The surface that the binder covered on Prophage pi2 protein 40 was built mostly from helices. Phenylalanine, leucine, methionine and tyrosine side chains formed a hydrophobic patch, which continued onto a helix near the target's C terminus. A short stretch containing a glycine and several charged residues completed the site.

Target sequence: MEKTLTIDGKQITFKSTGGTARRYRNQFGRDLFADLMKMYPLMELQKEGISTENLDYETLQTIDFSVFENIAWSLAKTADSNIPDPDSWFDSFDEFPIMDIFPELQELIEKSLQTKKK

Starting minibinder, 93 residues: SNLYNFIKMLILLIIEALEEEPDEEVEEEVTEEEVEEALEEVIKEIKKKIKKKKEREELIDLLEEAEDVVGDNKSRRLMFFNFLRNLKEMLRQ

Computed backbone of the complex, before any changes:
């Protein structure tokens, strides 16, 4: 299943497959699942409407916002093998509101997995 | 619950990733017994954190499905073992 979002006036397509985890490791040298698990507390706060500007300094120090961007790139690269490396790709955007985008990507992952199970 | 849905997503993702993982040589070998111990620890944490019986049973069934996908594949065994350790740590937080 694919999802297309408009980001910075551009149409960006995202796709989730079983190969996304291997792509993530190959590109970033990190484990997708470990990184996702580290981000769960922040994702809970966002769903409750708590913005990051209201978090204390110690909590902010534990957040690796690049994880959300890395996941977004991996899903976009899965959909379009022609997009460039992560640094070049993100540099092409004037605005990339990752905290608004990521819930849409999480939904894509969930729906993609449900669709494969007939 | 939000936690249940997140864990379910993670387990479905690892099943897909395990299915895509070829049987390759690994630098670190993990025994079947180490995986079983890690799995038992995660199941214990799920029982603590997920209060609805139907949700707990579903998550445990999915974890057992993932274990079946691992089989005797050494690359899959290492991947699943690391997943279980990280999931346990997340649930204990």
């Amino acid at each position: 299943m694919e999802k297309t979002l408009t980001i910075d006036g551009k149409q960006i397509t995202f796709k989730s497959t079983g190969g996304t985890a291997r792509r993530y490791r190959n590109q970033f040298g990190r484990d997708l699942f470990a990184d996702l698990m580290k981000m769960y507390p922040l994702m809970e706060l966002q769903k409750e409407g708590i913005s990051t500007e209201n978090l204390d300094y110690e909590t902010l120090q534990t957040i690796d916002f690049s994880v959300f961007e890395n996941i977004a790139w991996s899903l976009a690269k899965t959909a379009d093998s022609n997009i460039p490396d992560p640094d070049s790709w993100f540099d092409s955007f004037d605005e990339f509101p990752i905290m608004d985008i990521f819930p849409e990507l999480q939904e894509l992952i969930e729906k993609s997995l449900q669709t494969k199970k007939k | 619950s939000n936690l249940y849905n997140f864990i379910k997503m993670l387990i479905l993702l690892i099943i897909e990733a395990l299915e895509e993982e070829p049987d390759e040589e690994v630098e670190e070998e993990v025994t079947e017994e180490e995986v079983e111990e890690a799995l038992e620890e995660v199941i214990k944490e799920i029982k603590k954190k997920i209060k609805k019986k139907k949700e707990r049973e579903e998550l445990i069934d999915l974890l057992e499905e993932a274990e079946d996908v691992v089989g005797d594949n050494k690359s899959r065994r290492l991947m699943f073992f690391n997943f279980l350790r990280n999931l346990k740590e997340m649930l204990r937080q």

Every structure and outcome described here was computed, and none was measured.

In the starting model, binder helix 1 ran along the site, from target Tyr40 and Glu44 past target Phe33 and Leu113 to target Gly18. Binder helix 4 lay against target Phe33 and Met37. In each trial a script made one or more substitutions in the best binder so far, called the parent, and the variant was compared with that parent.

Trial 1 made Leu12→Ile in helix 1, where the leucine rested on target Leu113. Following this substitution, predicted binding was essentially unaltered. The isoleucine also reached target Ile109 and Glu110, but binder Glu16 lost its salt bridge to target Lys116 amid other small shifts. Gains and losses may have cancelled, and the parent was kept.

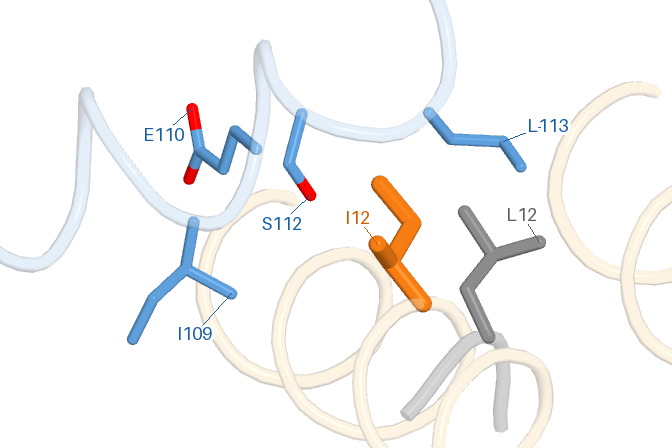
Leu12→Ile beside target Ile109, Glu110 and Leu113, with the old side chain in gray, the new one in orange and target residues in blue. Here and below, any dashes link polar atoms that lie close in one sampled model; some don't hold up in repeat predictions, and the text doesn't count them.

Trial 2 made Phe6→Tyr/Glu16→Gln. The phenylalanine sat among target Leu36, Met37, Tyr40 and Met43, while the glutamate touched target Leu113 and paired with Lys116. Relative to the parent, the variant was modelled as a roughly equivalent binder and was not adopted. The tyrosine gave up target Met37 but hydrogen-bonded to the backbone of target Leu36, and the glutamine traded the salt bridge for hydrogen bonds to target Ser16. The new bonds plausibly offset what was lost.

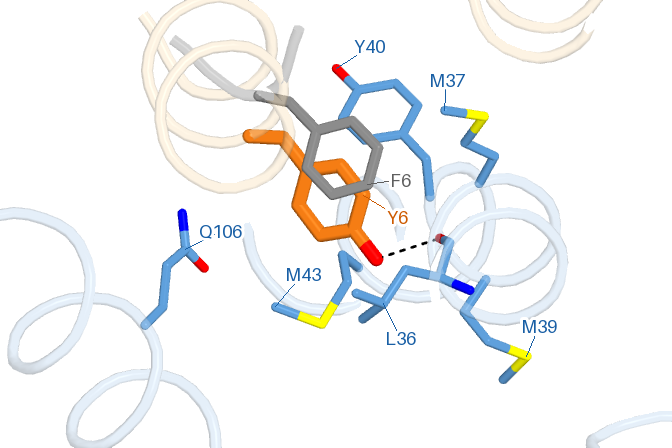
Phe6→Tyr among target Leu36, Met37, Tyr40 and Met43.

Trial 3 made Met90→Phe in helix 4, where the methionine touched target Met37. Computed binding improved, and this variant became the parent. The ring kept that contact and reached target Tyr40, suggesting that a broad aromatic side chain covered more of the hydrophobic patch. Elsewhere, binder loop residues Pro22 and Glu24 gained contacts with target Arg22.

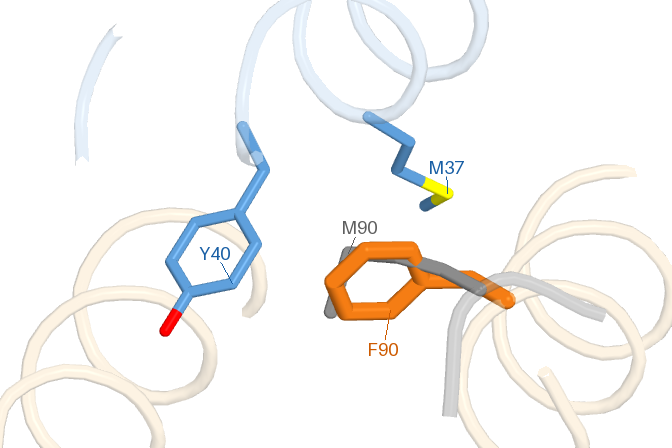
Met90→Phe next to target Met37 and Tyr40.

Trial 4 made Glu24→Asp/Phe83→Leu. The loop glutamate formed a salt bridge with target Arg22, and the phenylalanine, in helix 4, lay on target Phe33 and Met37. The variant was predicted to bind worse. The aspartate held no lasting contact, and the leucine kept only target Phe33. Thinner hydrophobic packing was a plausible cause, although the two substitutions could not be separated.

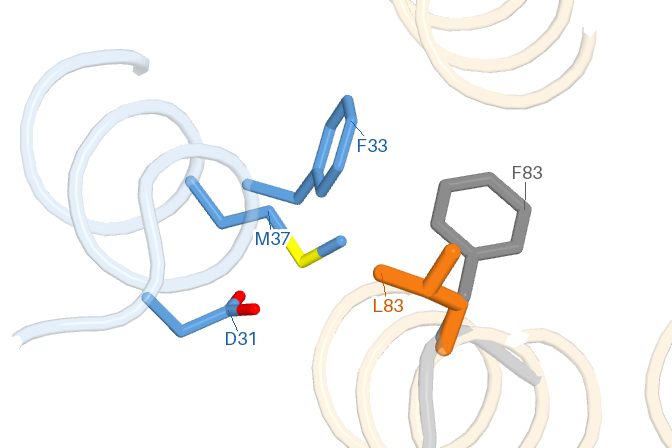
Phe83→Leu near target Asp31, Phe33 and Met37.

Trial 5 made Phe6→Gln/Leu13→Gly/Glu16→Phe along helix 1. Binder Phe6 occupied the cluster around target Tyr40, Leu13 spanned target Phe33, Ile109 and Leu113, and Glu16 paired with target Lys116. Against the parent, the variant likely lost on computed binding. The glutamine retained only target Tyr40 and the glycine scarcely reached the surface, though the new phenylalanine added target Thr17 and Gly18. Removing two hydrophobic side chains probably outweighed adding one, and glycine also tends to destabilize helices.

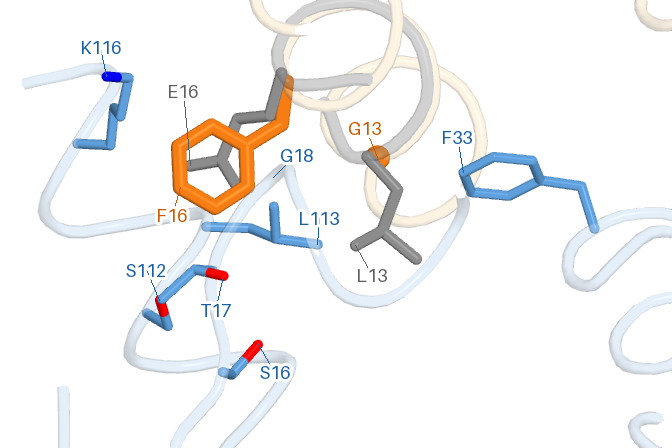
Leu13→Gly/Glu16→Phe with target Thr17, Gly18, Phe33, Leu113 and Lys116.

Trial 6 made Phe90→Val, replacing the ring that lay across target Met37 and Tyr40. Following this substitution, predicted binding was greatly reduced. The complex could not be modelled reliably, so no new contacts could be read. Valine is shorter than either phenylalanine or methionine and less suited to a helix, and it may have left this part of the patch uncovered.

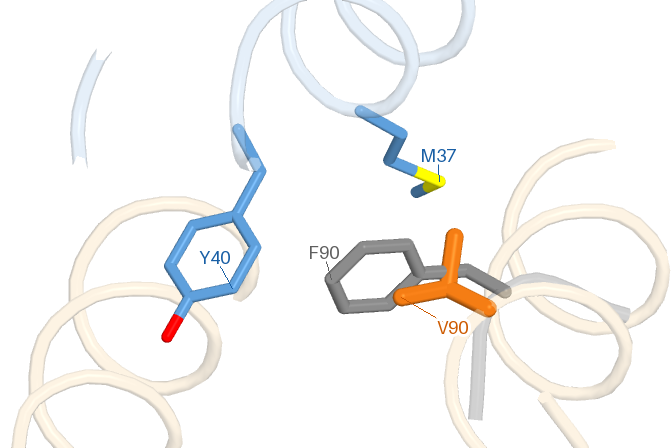
Phe90→Val, laid onto the parent's pose, beside target Met37 and Tyr40.

Trial 7 made Glu21→Gln/Leu87→Pro. The loop glutamate paired with target Arg22, and the leucine, in helix 4, touched target Met37. Together the substitutions gave a far poorer predicted binder, whose placement on the target was uncertain. Proline lacks the backbone amide hydrogen that a helix uses, so distortion of helix 4 was a reasonable suspect, but the lost charge could also have contributed.

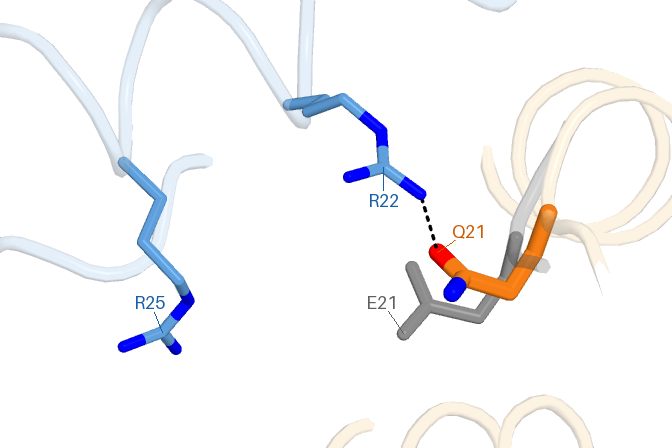
Glu21→Gln near target Arg22 and Arg25.

Trial 8 made Arg56→Gln in helix 3, at a position with no persistent target contact. Modelled binding remained comparable, and the parent stayed. The glutamine did not engage the target either, which probably explained the lack of effect.

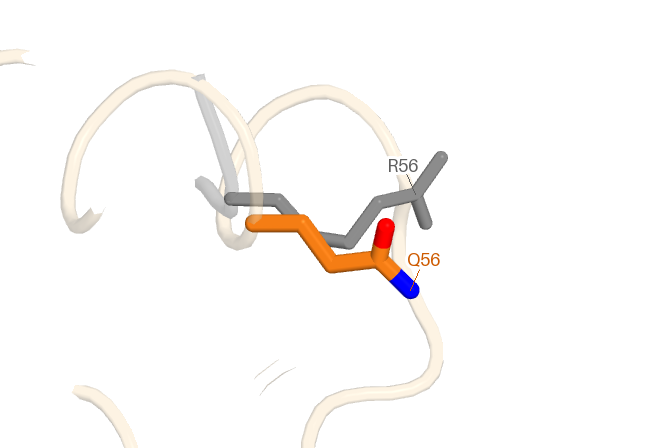
Arg56→Gln, with no target residue close enough to be drawn.

Trial 9 made Asn2→His at the start of helix 1, where the parent's asparagine only grazed target Tyr40, Glu44, Lys47 and Glu48. The variant was expected to bind about as well and was not carried forward. The histidine settled against target Glu44 and Glu48, but such contacts at the polar edge of the site apparently added little.

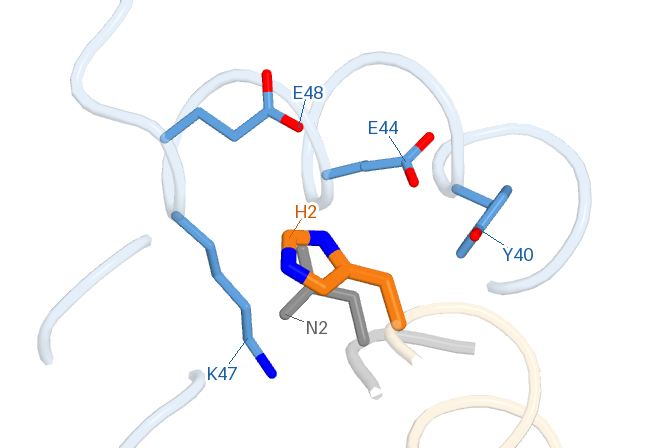
Asn2→His with target Tyr40, Glu44, Lys47 and Glu48.

Trial 10 made Leu13→Val/Glu16→Tyr. The leucine bridged target Phe33, Ile109 and Leu113, and the glutamate met target Leu113 and Lys116. The pair likely lost to the parent on predicted binding. The valine fell short of target Ile109, while the tyrosine added target Thr17 and Gly18 but could form no salt bridge. Binder Met9 and Ala17 also lost hydrophobic contacts, so helix 1 may have sat less snugly.

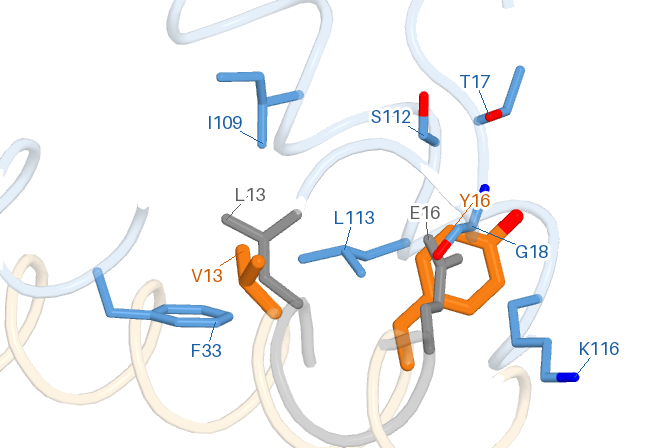
Leu13→Val/Glu16→Tyr among target Thr17, Gly18, Phe33, Ile109, Leu113 and Lys116.

Trial 11 made Glu16→Pro/Phe83→Leu, replacing the partner of target Lys116 and the ring on target Phe33 and Met37. Following these substitutions, computed binding was reduced. The proline touched only target Gly18, and the leucine again missed target Met37. Strain from proline in helix 1, the lost contacts, or both could have been responsible.

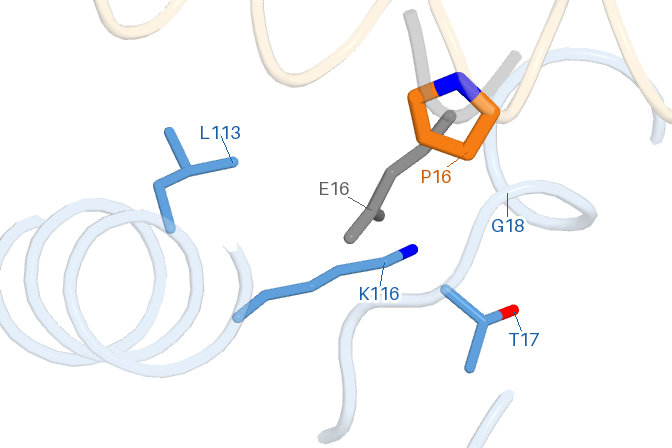
Glu16→Pro near target Thr17, Gly18, Leu113 and Lys116.

Trial 12 made Leu13→Met/Ile14→Leu/Asp61→Glu. The leucine contacted target Phe33, Ile109 and Leu113, the isoleucine lay on target Phe33, and the aspartate, in helix 3, had no regular target partner. The combination gave a better predicted binder and became the parent. Binder Met13 lay against target Phe33, Ile109 and now Leu36, while binder Leu14 kept target Phe33 and binder Glu61 stayed out of contact. The longer, flexible methionine may have fitted the patch more fully, though no substitution was tested alone.

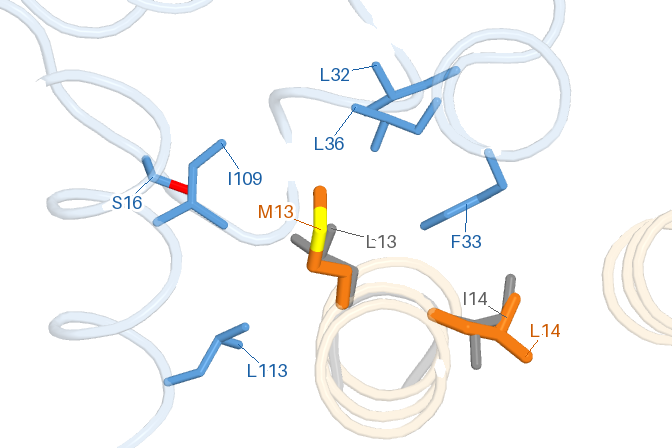
Leu13→Met/Ile14→Leu with target Phe33, Leu36, Ile109 and Leu113.

Trial 13 made Ala17→Ser in helix 1, where the alanine's methyl group touched target Phe33. Predicted binding remained comparable, and the alanine was retained. The serine just brushed target Gly18, Ala21 and Phe33, suggesting that the position tolerated another small residue without profiting from a hydroxyl.

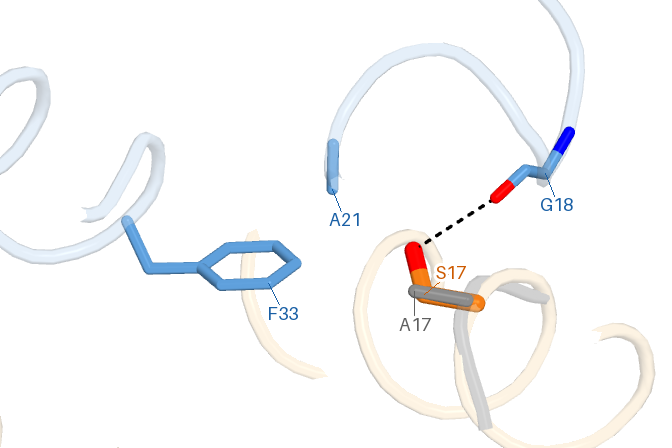
Ala17→Ser beside target Gly18, Ala21 and Phe33.

Trial 14 made Met9→His/Leu14→Ile/Asn86→Val. The methionine lay on target Ile109 and Glu110, the leucine on target Phe33, and the asparagine, in helix 4, on target Met37. This variant bound worse in the calculations. The histidine touched target Glu110 and Leu113 but left Ile109, the isoleucine kept target Phe33, and the valine added target Ala34. A polar ring may have been a poor replacement for methionine, but the other substitutions could have shared the cost.

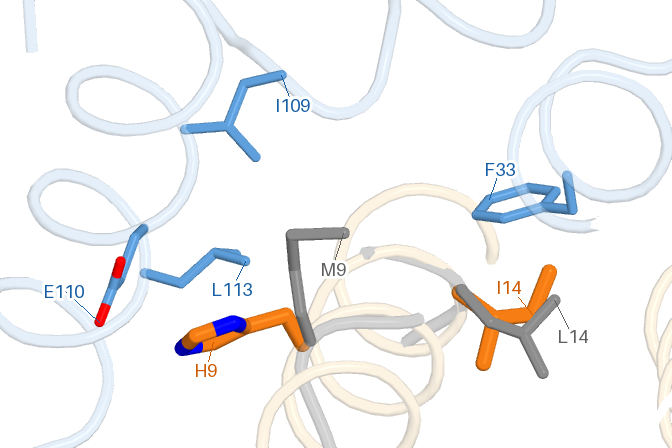
Met9→His/Leu14→Ile with target Phe33, Ile109, Glu110 and Leu113.

Trial 15 made Leu12→Val/Phe83→Leu, where the old leucine touched target Leu113 and the ring touched target Phe33 and Met37. Against the parent, the variant likely lost on modelled binding. The valine kept its contact, the new leucine did not reach target Met37, and binder Met9 slipped off target Glu110. Every variant carrying Phe83→Leu had now fared worse, which implicated the missing ring without isolating it.

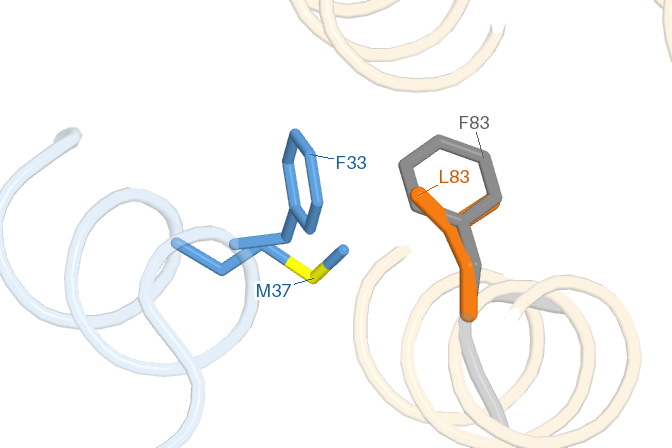
Phe83→Leu against target Phe33 and Met37.

Trial 16 made Leu12→Glu/Glu24→Val. The leucine rested on target Leu113, and the loop glutamate paired with target Arg22. Following these substitutions, predicted binding was enhanced, and the variant became the parent. Binder Glu12 still lay on target Leu113 and added a salt bridge to target Lys117, whereas binder Val24 made no lasting contact. Glutamate plausibly suited position 12 by offering both a short hydrocarbon stem and a charged tip. The salt bridge from position 24 appeared dispensable, though the valine's own effect was unknown.

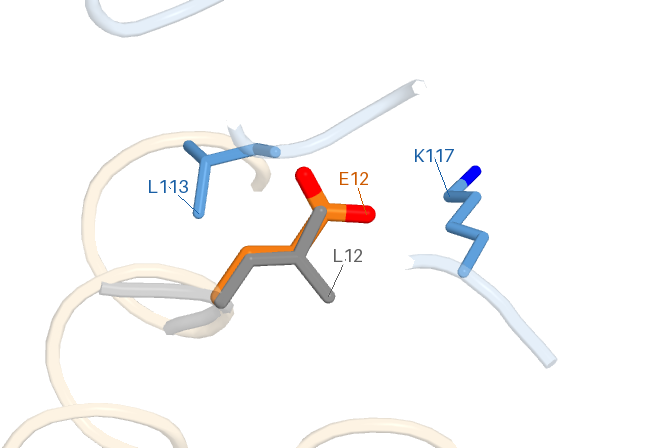
Leu12→Glu beside target Leu113 and Lys117.

Trial 17 made Glu12→Leu/Glu16→Gln/Pro22→Glu. Both original glutamates touched target Leu113, the first also pairing with target Lys117 and the second lying against target Lys116, while the proline rested on target Arg22. Computed binding deteriorated. The leucine touched target Leu113 and Lys117 without a salt bridge, the glutamine left target Lys116 for Thr17 and Gly18, and the new glutamate found no stable partner. The result fitted a useful charge pair at position 12, although the other losses may also have mattered.

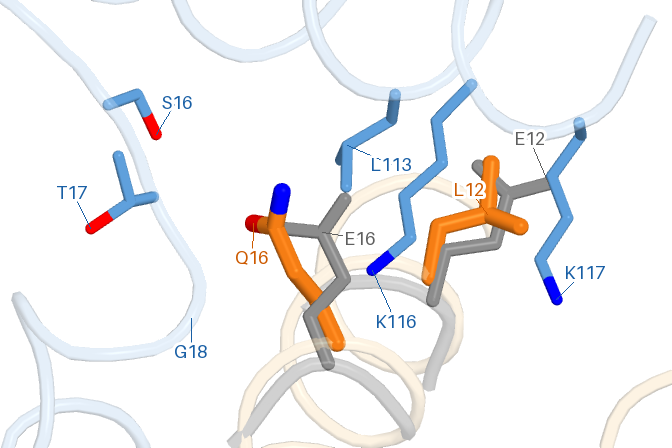
Glu12→Leu/Glu16→Gln with target Thr17, Gly18, Leu113, Lys116 and Lys117.

Trial 18 made Phe6→Met, replacing the ring among target Leu36, Met37, Tyr40 and Met43. Relative to the parent, this gave a poorer predicted binder. The methionine kept all those neighbors except target Met37. Tyrosine had lost the same contact in trial 2 without an overall penalty, so the shape and rigidity of an aromatic ring may have mattered more than that one contact.

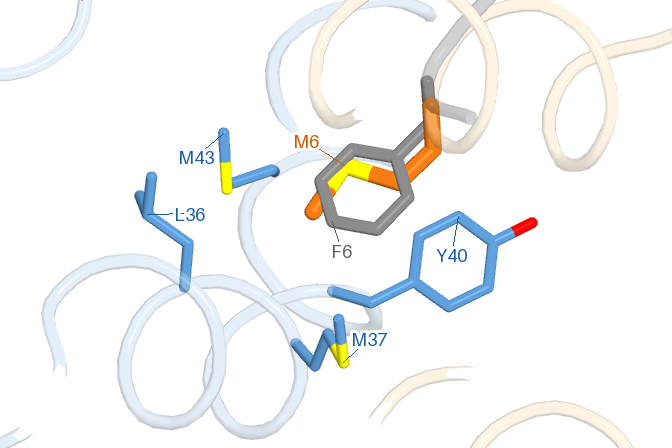
Phe6→Met among target Leu36, Met37, Tyr40 and Met43.

The best design overall came from trial 16 and carried Leu12→Glu/Leu13→Met/Ile14→Leu/Glu24→Val/Asp61→Glu/Met90→Phe. It was predicted to bind far better than the starting design, and its interface was modelled with confidence.

Final sequence: SNLYNFIKMLIEMLIEALEEEPDVEVEEEVTEEEVEEALEEVIKEIKKKIKKKKEREELIELLEEAEDVVGDNKSRRLMFFNFLRNLKEFLRQ

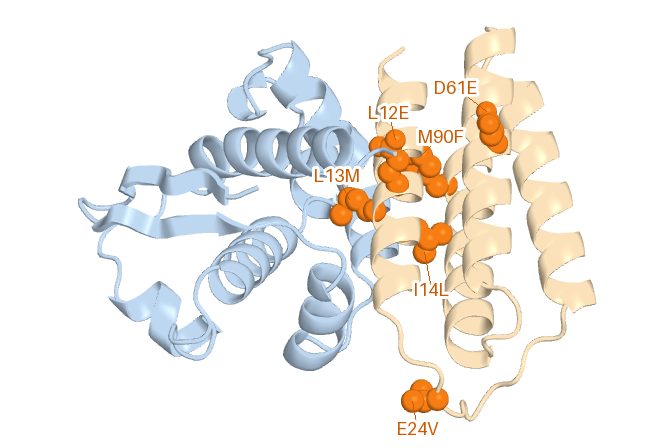
The whole final complex, with the target in pale blue, the binder in pale orange and the side chains that differ from the start as orange spheres.

The predictions favored a binder that covered target Phe33, Leu36, Met37 and Tyr40 with large hydrophobic side chains from helices 1 and 4. Aromatic rings were preferred at binder positions 6 and 90, where single substitutions gave the clearest evidence, and probably at 83. Long nonpolar side chains suited binder positions 9 and 13, with methionine at both in the best design, while leucines at 10, 14 and 87 completed the packing. At the rim, the favored design paired binder Glu12 with target Lys117 and kept binder Glu21 and Pro22 against target Arg22, although none of these was varied alone.

The predictions disfavored valine at binder position 90 and nonaromatic residues at 6. On the weaker evidence of combined substitutions, they also argued against shortening position 13, leucine at 83, and proline within either interface helix. The substitutions tried at binder positions 2, 17 and 56 made little difference to predicted binding.